Nanobody substitutions against a bacterial pantoate–beta-alanine ligase

What is the target? It is pantoate–beta-alanine ligase, the bacterial enzyme that joins pantoate to beta-alanine to make vitamin B5. The chain used here may be only one domain of it.

Target sequence: MSSRNVYLSPEQRAQSTVLYRALQRAKALVESGERDARKIIAEMQQLIATASEAKIDYIEIVSTKDLQPIERLDGQVLIALAVYFGKARLIDNIILEISGAHVREIAALP

What is the binder? It is a nanobody, a single antibody domain that usually grips its target with three loops, CDR1 to CDR3. Both chains are numbered sequentially as shown, not by an antibody scheme.

Starting nanobody: QVQLQESGGGLVQAGGSLRLSCAASGRTVSDLNMGWFRKAPGKEREFVAAINGNNGKTYYADSVKGRFAFSRDNAKNTVYLQMNSLKPEDTAVYYCVATEDGDDNLFIAKAYRYWGQGTQVTVSS

Predicted starting complex, target first:
């Protein structure tokens, strides 16, 4: 059975929403005017730390123009993460388009 | 547990072509998301190209679209990067990268668990 589906325990399944919540927290920070990627990543890390079963693999914020890590968010950015729950590796991302004070979530790249 | 070995780098004149190869062992390339990143002196690593292991779809950085072509040969467990119309700006060490399929963050260097040692590409004017 070739499967990327590793069964989560009930506790791990309950905690797995933390990925989505971390991305929504990041979006809310950007909507409120935050542009410092380090601060945004730190807030995401703190939220994920509330999930005792979660082990962060990575959190990254990159510009979609050059796909490089970005220090101050501007233009179109990809916020991506991967988190382990036991053997299961869960991933998620969002893309935000920032135009001055306006912030819009757009469809994820591939 | 996965090992990647690049080859095919070298010195080439602007406008020329090179084909990089990356032989994988330990896992079948069709079970891996694979890609190429490059690093020029004084610059951060840069995404070049990737292939989704499950569906075979390829993705390219805007700077290389139309000039580079990523392919794989499942029988040889090898992926290739055909580089055409090379420019001095393409000069870099090129790294073959891989990770288990299912991580669709194909543009993120940290998403890739396995890295080759790199092969130098130098494009002279």
């Amino acid at each position: 059975m070739s499967s990327r589906n590793v069964y989560l325990s009930p506790e791990q399944r309950a905690q797995s929403t933390v990925l989505y919540r971390a991305l929504q927290r990041a979006k809310a920070l950007v909507e409120s005017g935050e542009r410092d990627a380090r601060k945004i990543i730190a807030e995401m890390q703190q939220l994920i730390a509330t999930a005792s079963e979660a082990k962060i693999d990575y959190i990254e914020i990159v510009s979609t123009k050059d796909l490089q890590p970005i220090e101050r968010l501007d233009g179109q950015v990809l916020i991506a993460l991967a988190v382990y729950f036991g053997k299961a590796r869960l991933i998620d991302n969002i893309i935000l388009e920032i135009s001055g004070a306006h912030v819009r979530e757009i469809a994820a790249l591939p | 547990q996965v090992q990647l070995q690049e080859s095919g780098g070298g010195l080439v004149q602007a406008g020329g072509s090179l084909r990089l190869s990356c032989a994988a062992s330990g896992r079948t390339v069709s079970d891996l998301n694979m890609g190429w990143f490059r690093k020029a002196p004084g610059k951060e690593r840069e995404f070049v190209a990737a292939i989704n292991g499950n569906n075979g779809k390829t993705y390219y950085a805007d700077s290389v679209k139309g000039r580079f072509a990523f392919s794989r040969d499942n029988a040889k467990n090898t992926v290739y990067l055909q580089m055409n119309s090379l420019k001095p700006e393409d000069t870099a060490v090129y790294y073959c990268v891989a990770t288990e399929d299912g991580d669709d963050n194909l543009f993120i260097a940290k998403a890739y668990r396995y890295w080759g040692q790199g092969t130098q590409v130098t494009v002279s004017s």

Where does it sit? In the starting model, CDR3 lies over target strands that include Y58, E60, V62, A80, R89 and I91. Binder D103 pairs with the target's R89, binder K110 with its E60, and binder F107 and I108 cover greasy side chains. Framework residues R45 and F47 reach the target's Q68 and L67.

How firm is all this? Structures and binding outcomes alike are computed estimates, and only experiments could confirm them. Each mutant below is made from the parent, meaning the best design so far.

Would the mutant with CDR3 substitutions D101W and D103F bind the target weaker than the parent, or stronger?

Prediction: Weaker, most likely, so the parent stays. In the parent, D103 hydrogen-bonds to the target's Y58, forms a salt bridge with R89 and packs against I91, while D101 only grazes R4. The mutant's pose is too uncertain to read new contacts. Two bulky aromatics may not fit where smaller side chains sat, but the pair cannot be separated.

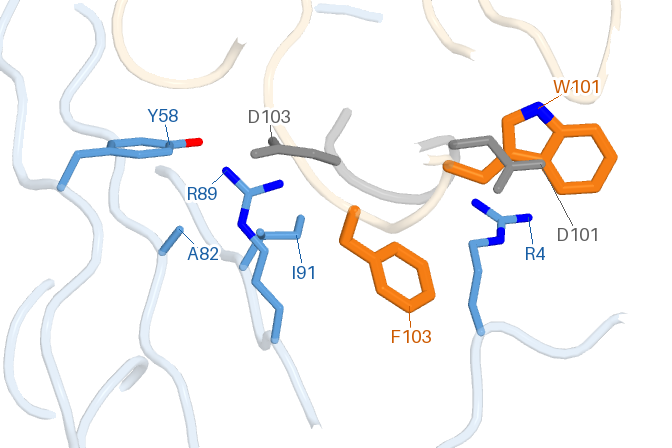
D101W and D103F in close-up, old side chains gray and new ones orange, with target residues R4, Y58, A82, R89 and I91 in blue; the mutant is laid onto the earlier pose. In every panel, a dashed line is a polar contact in that particular model; the text counts only contacts that most of the models share.

If the mutant with N55G, in CDR2, were made, would it lose grip on the target?

Prediction: No, its grip stays about the same, and the parent is kept. N55 has no steady contact with the target, and neither does G55. A new salt bridge between binder D101 and the target's R4 brings no visible benefit. Presumably a side chain that touches nothing leaves little to lose.

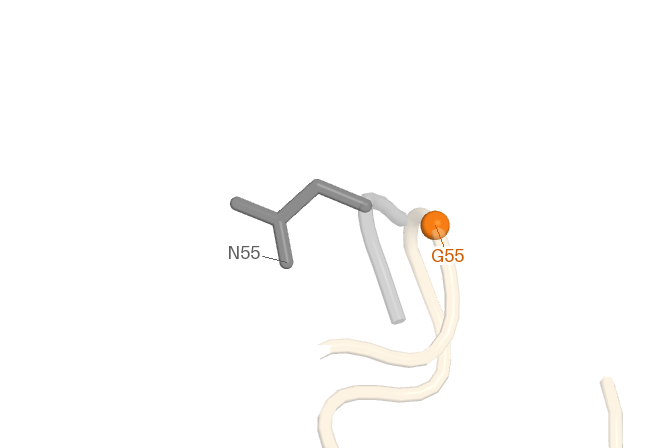
Close-up of N55G, with no target residue close enough to be drawn.

Is the predicted binding to the target lower or higher after Y59I in CDR2 together with A111D in CDR3?

Prediction: Much lower; the parent is unchanged. Y59 makes no steady contact beforehand, whereas A111 packs against the target's Y58 and its backbone hydrogen-bonds to R89. No reliable pose emerges for the mutant. Aspartate is larger than alanine and charged, so it may crowd a close-fitting spot, though Y59I could contribute.

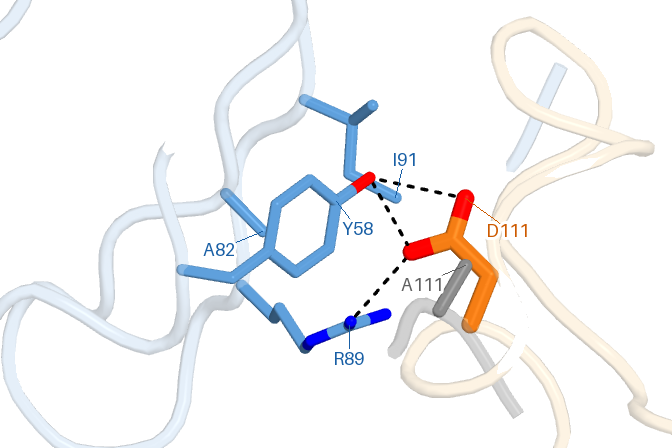
Close-up of A111D, with target residues Y58, A82, R89 and I91.

True or false: the CDR3 substitutions G102E and I108T would cost the binder some of its binding to the target?

Prediction: True, and the expected loss is large, so the parent remains. I108 packs against the target's Y58, E60, V62 and A80; G102 merely brushes R4 and I91. The mutant's contacts cannot be trusted. Threonine is smaller and more polar than isoleucine, which plausibly suits this largely greasy patch less well, but G102E may share the blame.

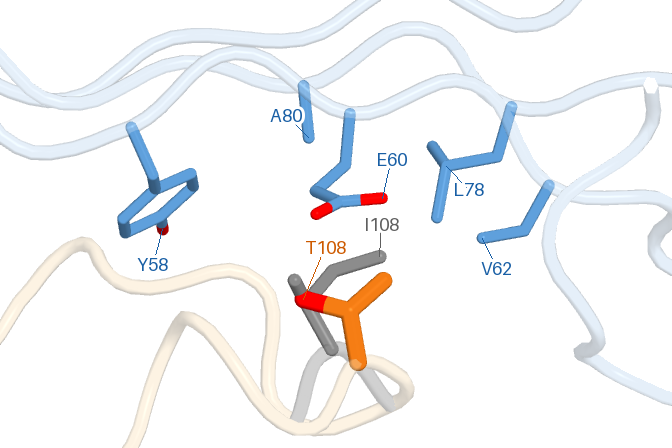
Close-up of I108T, laid onto the earlier pose, with target residues Y58, E60, V62, L78 and A80.

I'm tempted to drop the mutant with I108W and A111Q, both in CDR3, from the panel. Would that mean missing a better binder?

Prediction: No, drop it; binding is expected to fall sharply, and the parent stands. I108 fills a space against the target's Y58, E60, V62 and A80, and A111 sits against Y58 with a backbone hydrogen bond to R89. The model does not settle on a dependable new arrangement. Both replacements are larger, so crowding is a reasonable inference, with the shares unknown.

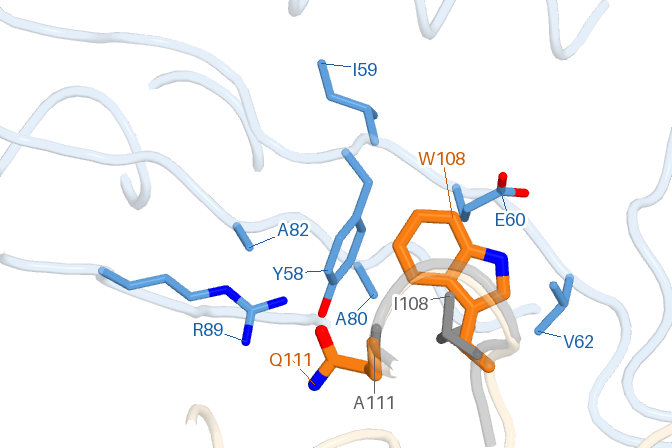
Close-up of I108W and A111Q, laid onto the earlier pose, with target residues Y58, I59, E60, V62, A80, A82 and R89.

Would the mutant with D103S and F107L, again in CDR3, bind the target weaker than the parent, or stronger?

Prediction: Weaker, most likely; the parent holds its place. D103 supplies the hydrogen bond to the target's Y58 and the salt bridge with R89, while F107 packs against L67 and L109. What replaces these contacts is unclear, as the modelled pose is unreliable. Leucine offers less surface than phenylalanine, which may weaken the greasy packing, but D103S changes too.

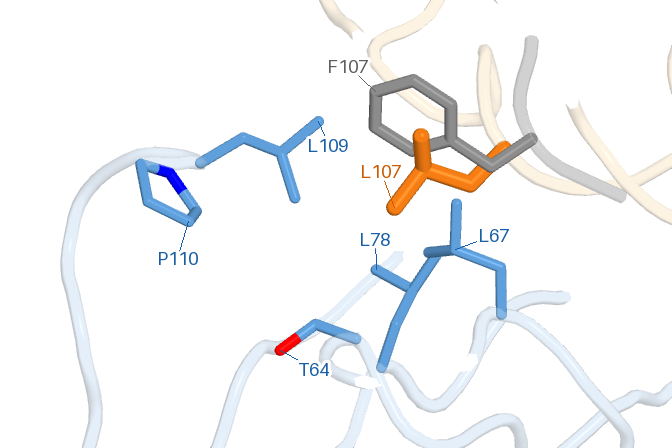
Close-up of F107L, with target residues T64, L67, L78, L109 and P110.

If the mutant with D103V and R113F, both in CDR3, were made, would it lose grip on the target?

Prediction: No, its grip stays about the same, so the parent is retained. V103 gives up the bonds to the target's Y58 and R89 and only skims I91, while F113 now packs against R89. Elsewhere, F47 replaces R45 in a backbone hydrogen bond to Q68, D62 reaches D66 and F107 reaches L78, but I108 loses V62 and K110 loses its packing on E60. These gains and losses may roughly cancel.

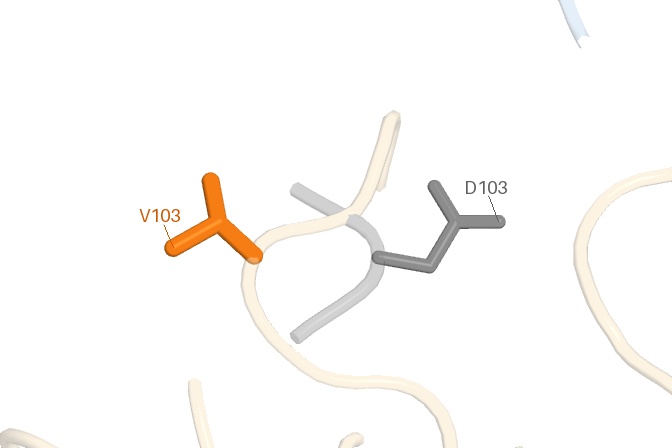
Close-up of D103V, with the old binder laid onto the new pose and no target residue close enough to be drawn.

Is the predicted binding to the target lower or higher after D101T, in CDR3?

Prediction: Neither; it is essentially the same, and the parent carries on. D101 makes only a glancing contact with the target's R4, and T101 makes no steady one, so little is lost. Binder D104 gains a salt bridge with R89, yet the estimate does not rise.

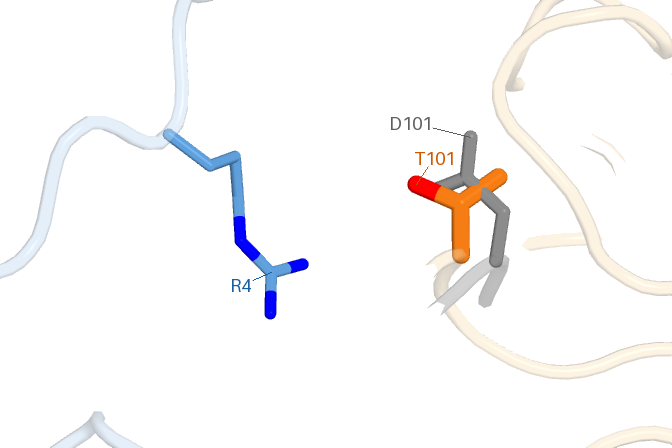
Close-up of D101T, with target residue R4.

True or false: the CDR3 substitutions D104S and R113N would cost the binder some of its binding to the target?

Prediction: True, some binding is lost, and the parent stays in place. The contacts hardly explain it: residue 104 skims the target's I91 before and after, and residue 113 keeps a faint touch on R89 while losing one on Y84. Removing a negative charge near the basic R89 may matter, but R113N was changed as well.

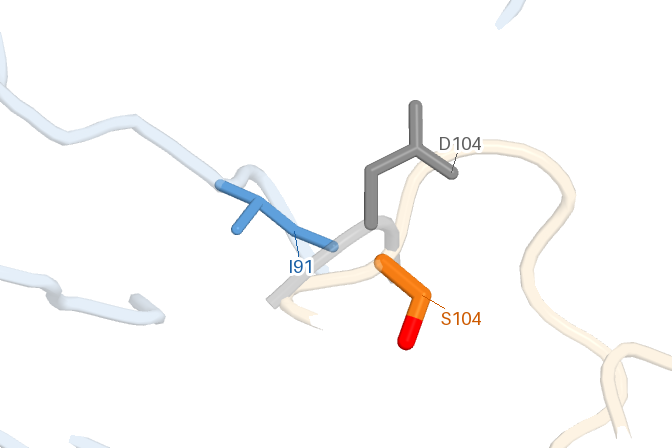
Close-up of D104S, with target residue I91.

I'm tempted to drop the mutant with D103G, in CDR3, from the panel. Would that mean missing a better binder?

Prediction: Yes, keep it; it is expected to bind better and becomes the new parent. This is surprising, because G103 gives up the bonds to the target's Y58 and R89 and only grazes I91. Y59 gains packing on L109, but the other shifts, at F47, R45, D62, I108 and K110, also appeared with D103V and R113F, without a gain. The contacts do not settle the matter; glycine's flexibility may let the loop sit better.

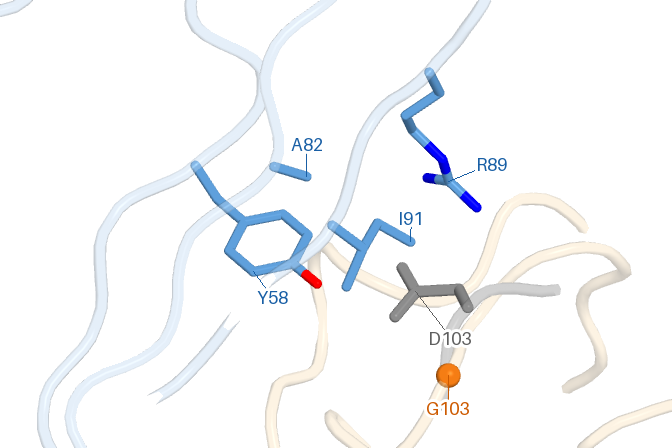
Close-up of D103G, with target residues Y58, A82, R89 and I91.

Would the mutant with V29I, in CDR1, bind the target weaker than the parent, or stronger?

Prediction: Weaker, most likely, so the D103G design remains the parent. Neither V29 nor I29 has a steady contact with the target. The model even adds a salt bridge from binder D101 to R89 and packing of F107 on L78, so the contacts leave the decline unexplained.

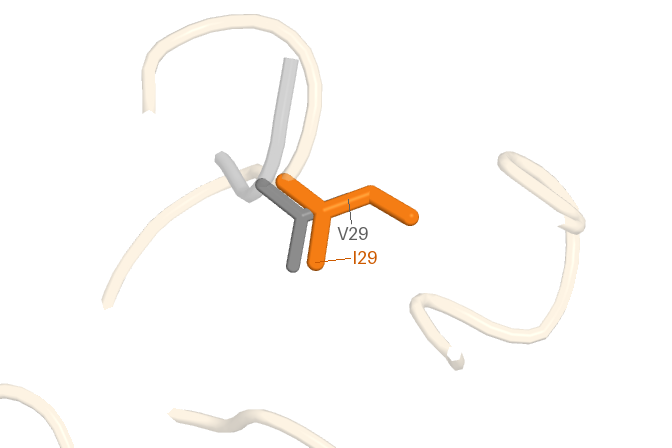
Close-up of V29I, with no target residue close enough to be drawn.

If the mutant with K57R and Y59F, both in CDR2, were made, would it lose grip on the target?

Prediction: Yes, its grip would loosen, and the parent is not replaced. R57 gains a hydrogen bond to the backbone of the target's P110, and D101 gains a salt bridge with R89. Against that, F59 loses the packing Y59 had on L109, and F107 loses V62. The lost greasy contact may outweigh the new polar ones, though neither substitution can be singled out.

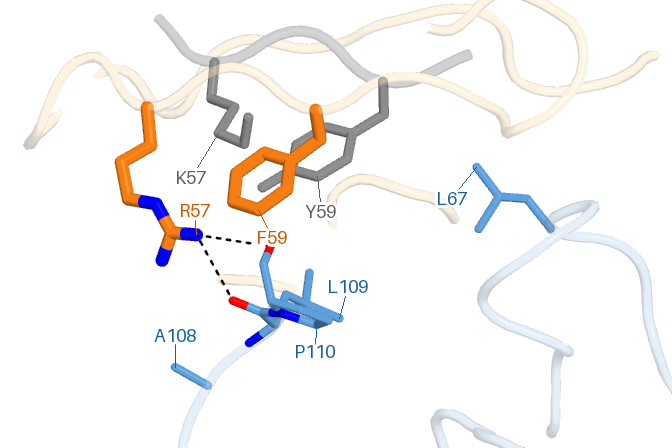
Close-up of K57R and Y59F, with target residues L67, A108, L109 and P110.

Is the predicted binding to the target lower or higher after N52R and K57R, both in CDR2?

Prediction: Higher, so this mutant becomes the parent. Neither new arginine holds a steady contact with the target. The visible changes lie elsewhere: D104 now hydrogen-bonds to Y58 and forms a salt bridge with R89, and N105 packs on L78, while N105 loses its hydrogen bonds to Y58 and N93 and Y59 loses L109. The new pairing of opposite charges may help, but how the CDR2 changes lead to it is unclear.

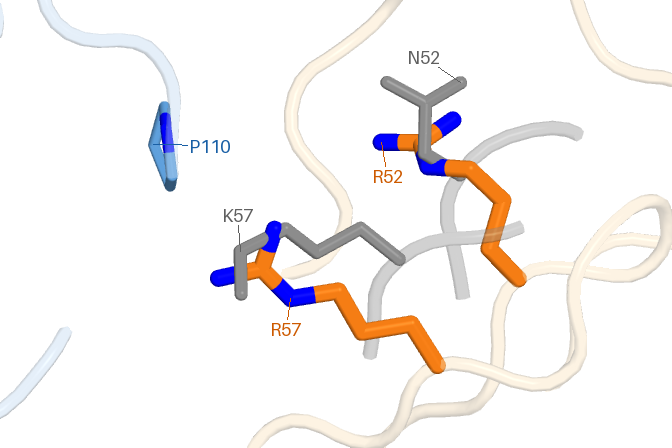
Close-up of N52R and K57R, with target residue P110.

True or false: the CDR3 substitutions I108V and A111F would cost the binder some of its binding to the target?

Prediction: True, and the expected loss is large; the parent survives. I108 packs against the target's Y58 and E60, and A111 lightly touches Y58 and R89. The mutant gives no trustworthy pose. Phenylalanine is far bulkier than alanine, so a clash is plausible, while valine's slightly smaller size may also matter.

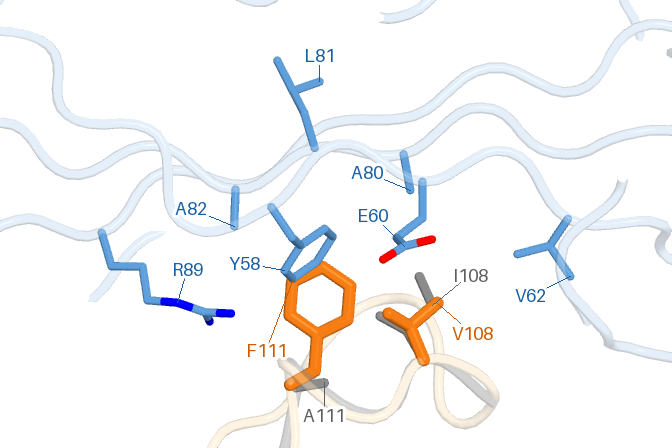
Close-up of I108V and A111F, laid onto the earlier pose, with target residues Y58, E60, V62, A80, L81, A82 and R89.

I'm tempted to drop the mutant with G103N, in CDR3, from the panel. Would that mean missing a better binder?

Prediction: No, drop it; binding declines, and the parent keeps G103. N103 only brushes the target's S3. D101 gains a salt bridge with R89, but F107 loses V62 and L78, and N105 loses L78. Asparagine's larger side chain may shift the loop and cost it that greasy packing.

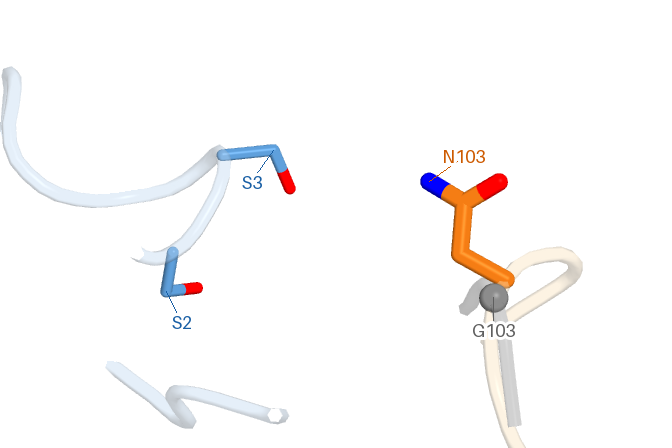
Close-up of G103N, with target residues S2 and S3.

Would the mutant with F107Y and R113T, both in CDR3, bind the target weaker than the parent, or stronger?

Prediction: Much weaker, most likely; the parent is unaltered. F107 packs against the target's V62, L67 and L78, whereas R113 has no steady contact. The new pose is not dependable. Tyrosine adds a polar hydroxyl, which may sit poorly among greasy neighbours, although R113T was made alongside it.

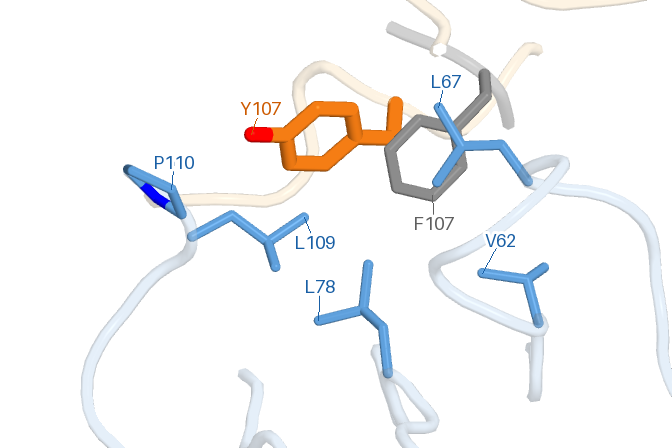
Close-up of F107Y, with target residues V62, L67, L78, L109 and P110.

If the mutant with F107A and R113N, both in CDR3, were made, would it lose grip on the target?

Prediction: Yes, its grip would loosen greatly, and the parent stays. A107 keeps packing only on the target's L67, losing V62 and L78. Residue 113 has no steady contact before or after. The likeliest reason is the lost greasy surface of phenylalanine, though R113N cannot be fully excluded.

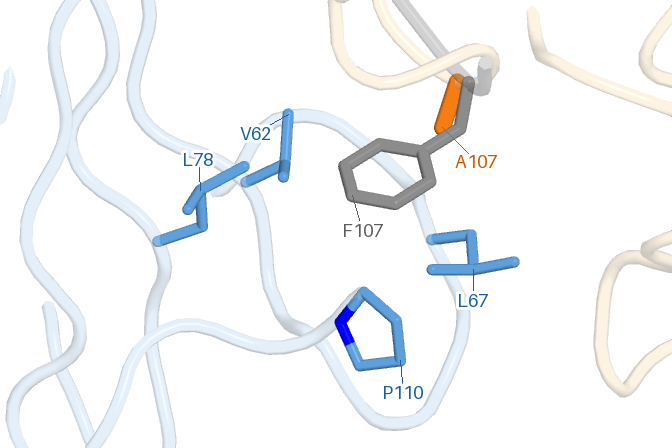
Close-up of F107A, with target residues V62, L67, L78 and P110.

Which design finishes best? It is the one carrying D103G, N52R and K57R, predicted to bind far better than the starting nanobody, through an interface modelled with moderate confidence.

Final nanobody: QVQLQESGGGLVQAGGSLRLSCAASGRTVSDLNMGWFRKAPGKEREFVAAIRGNNGRTYYADSVKGRFAFSRDNAKNTVYLQMNSLKPEDTAVYYCVATEDGGDNLFIAKAYRYWGQGTQVTVSS

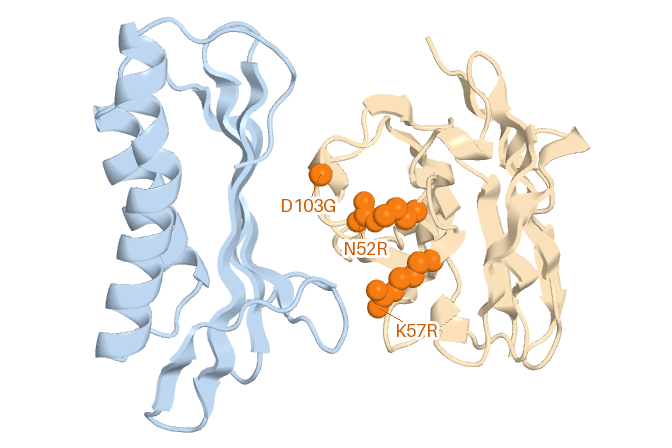
The whole final complex, target pale blue and binder pale orange, with the side chains that differ from the start shown as orange spheres.

What does this target want from a binder? The predictions favor a greasy CDR3 core. Position 107 should stay phenylalanine, facing V62, L67 and L78: leucine, tyrosine and alanine all came out worse, each with a partner substitution. Position 108 favors isoleucine against Y58 and E60, since threonine, tryptophan and valine all fared far worse, again in pairs. Position 111 seems to want a small alanine; aspartate, glutamine and phenylalanine all accompanied large losses.

Where does charge help? In the final model D104 pairs with the target's R89 and hydrogen-bonds to Y58, so an acidic residue there looks worth keeping. Yet such pairs are no guarantee, as new salt bridges from D101 accompanied no gain. Position 103 favors glycine over both aspartate and asparagine, and bulk there is best avoided. Framework F47 also touches L67 and Q68, but was never varied.

And away from the contacts? Arginines at 52 and 57 are favored together, their separate effects unknown. N55G and D101T, each tested in the starting design, appear neutral, while V29 is better left alone even though it touches nothing.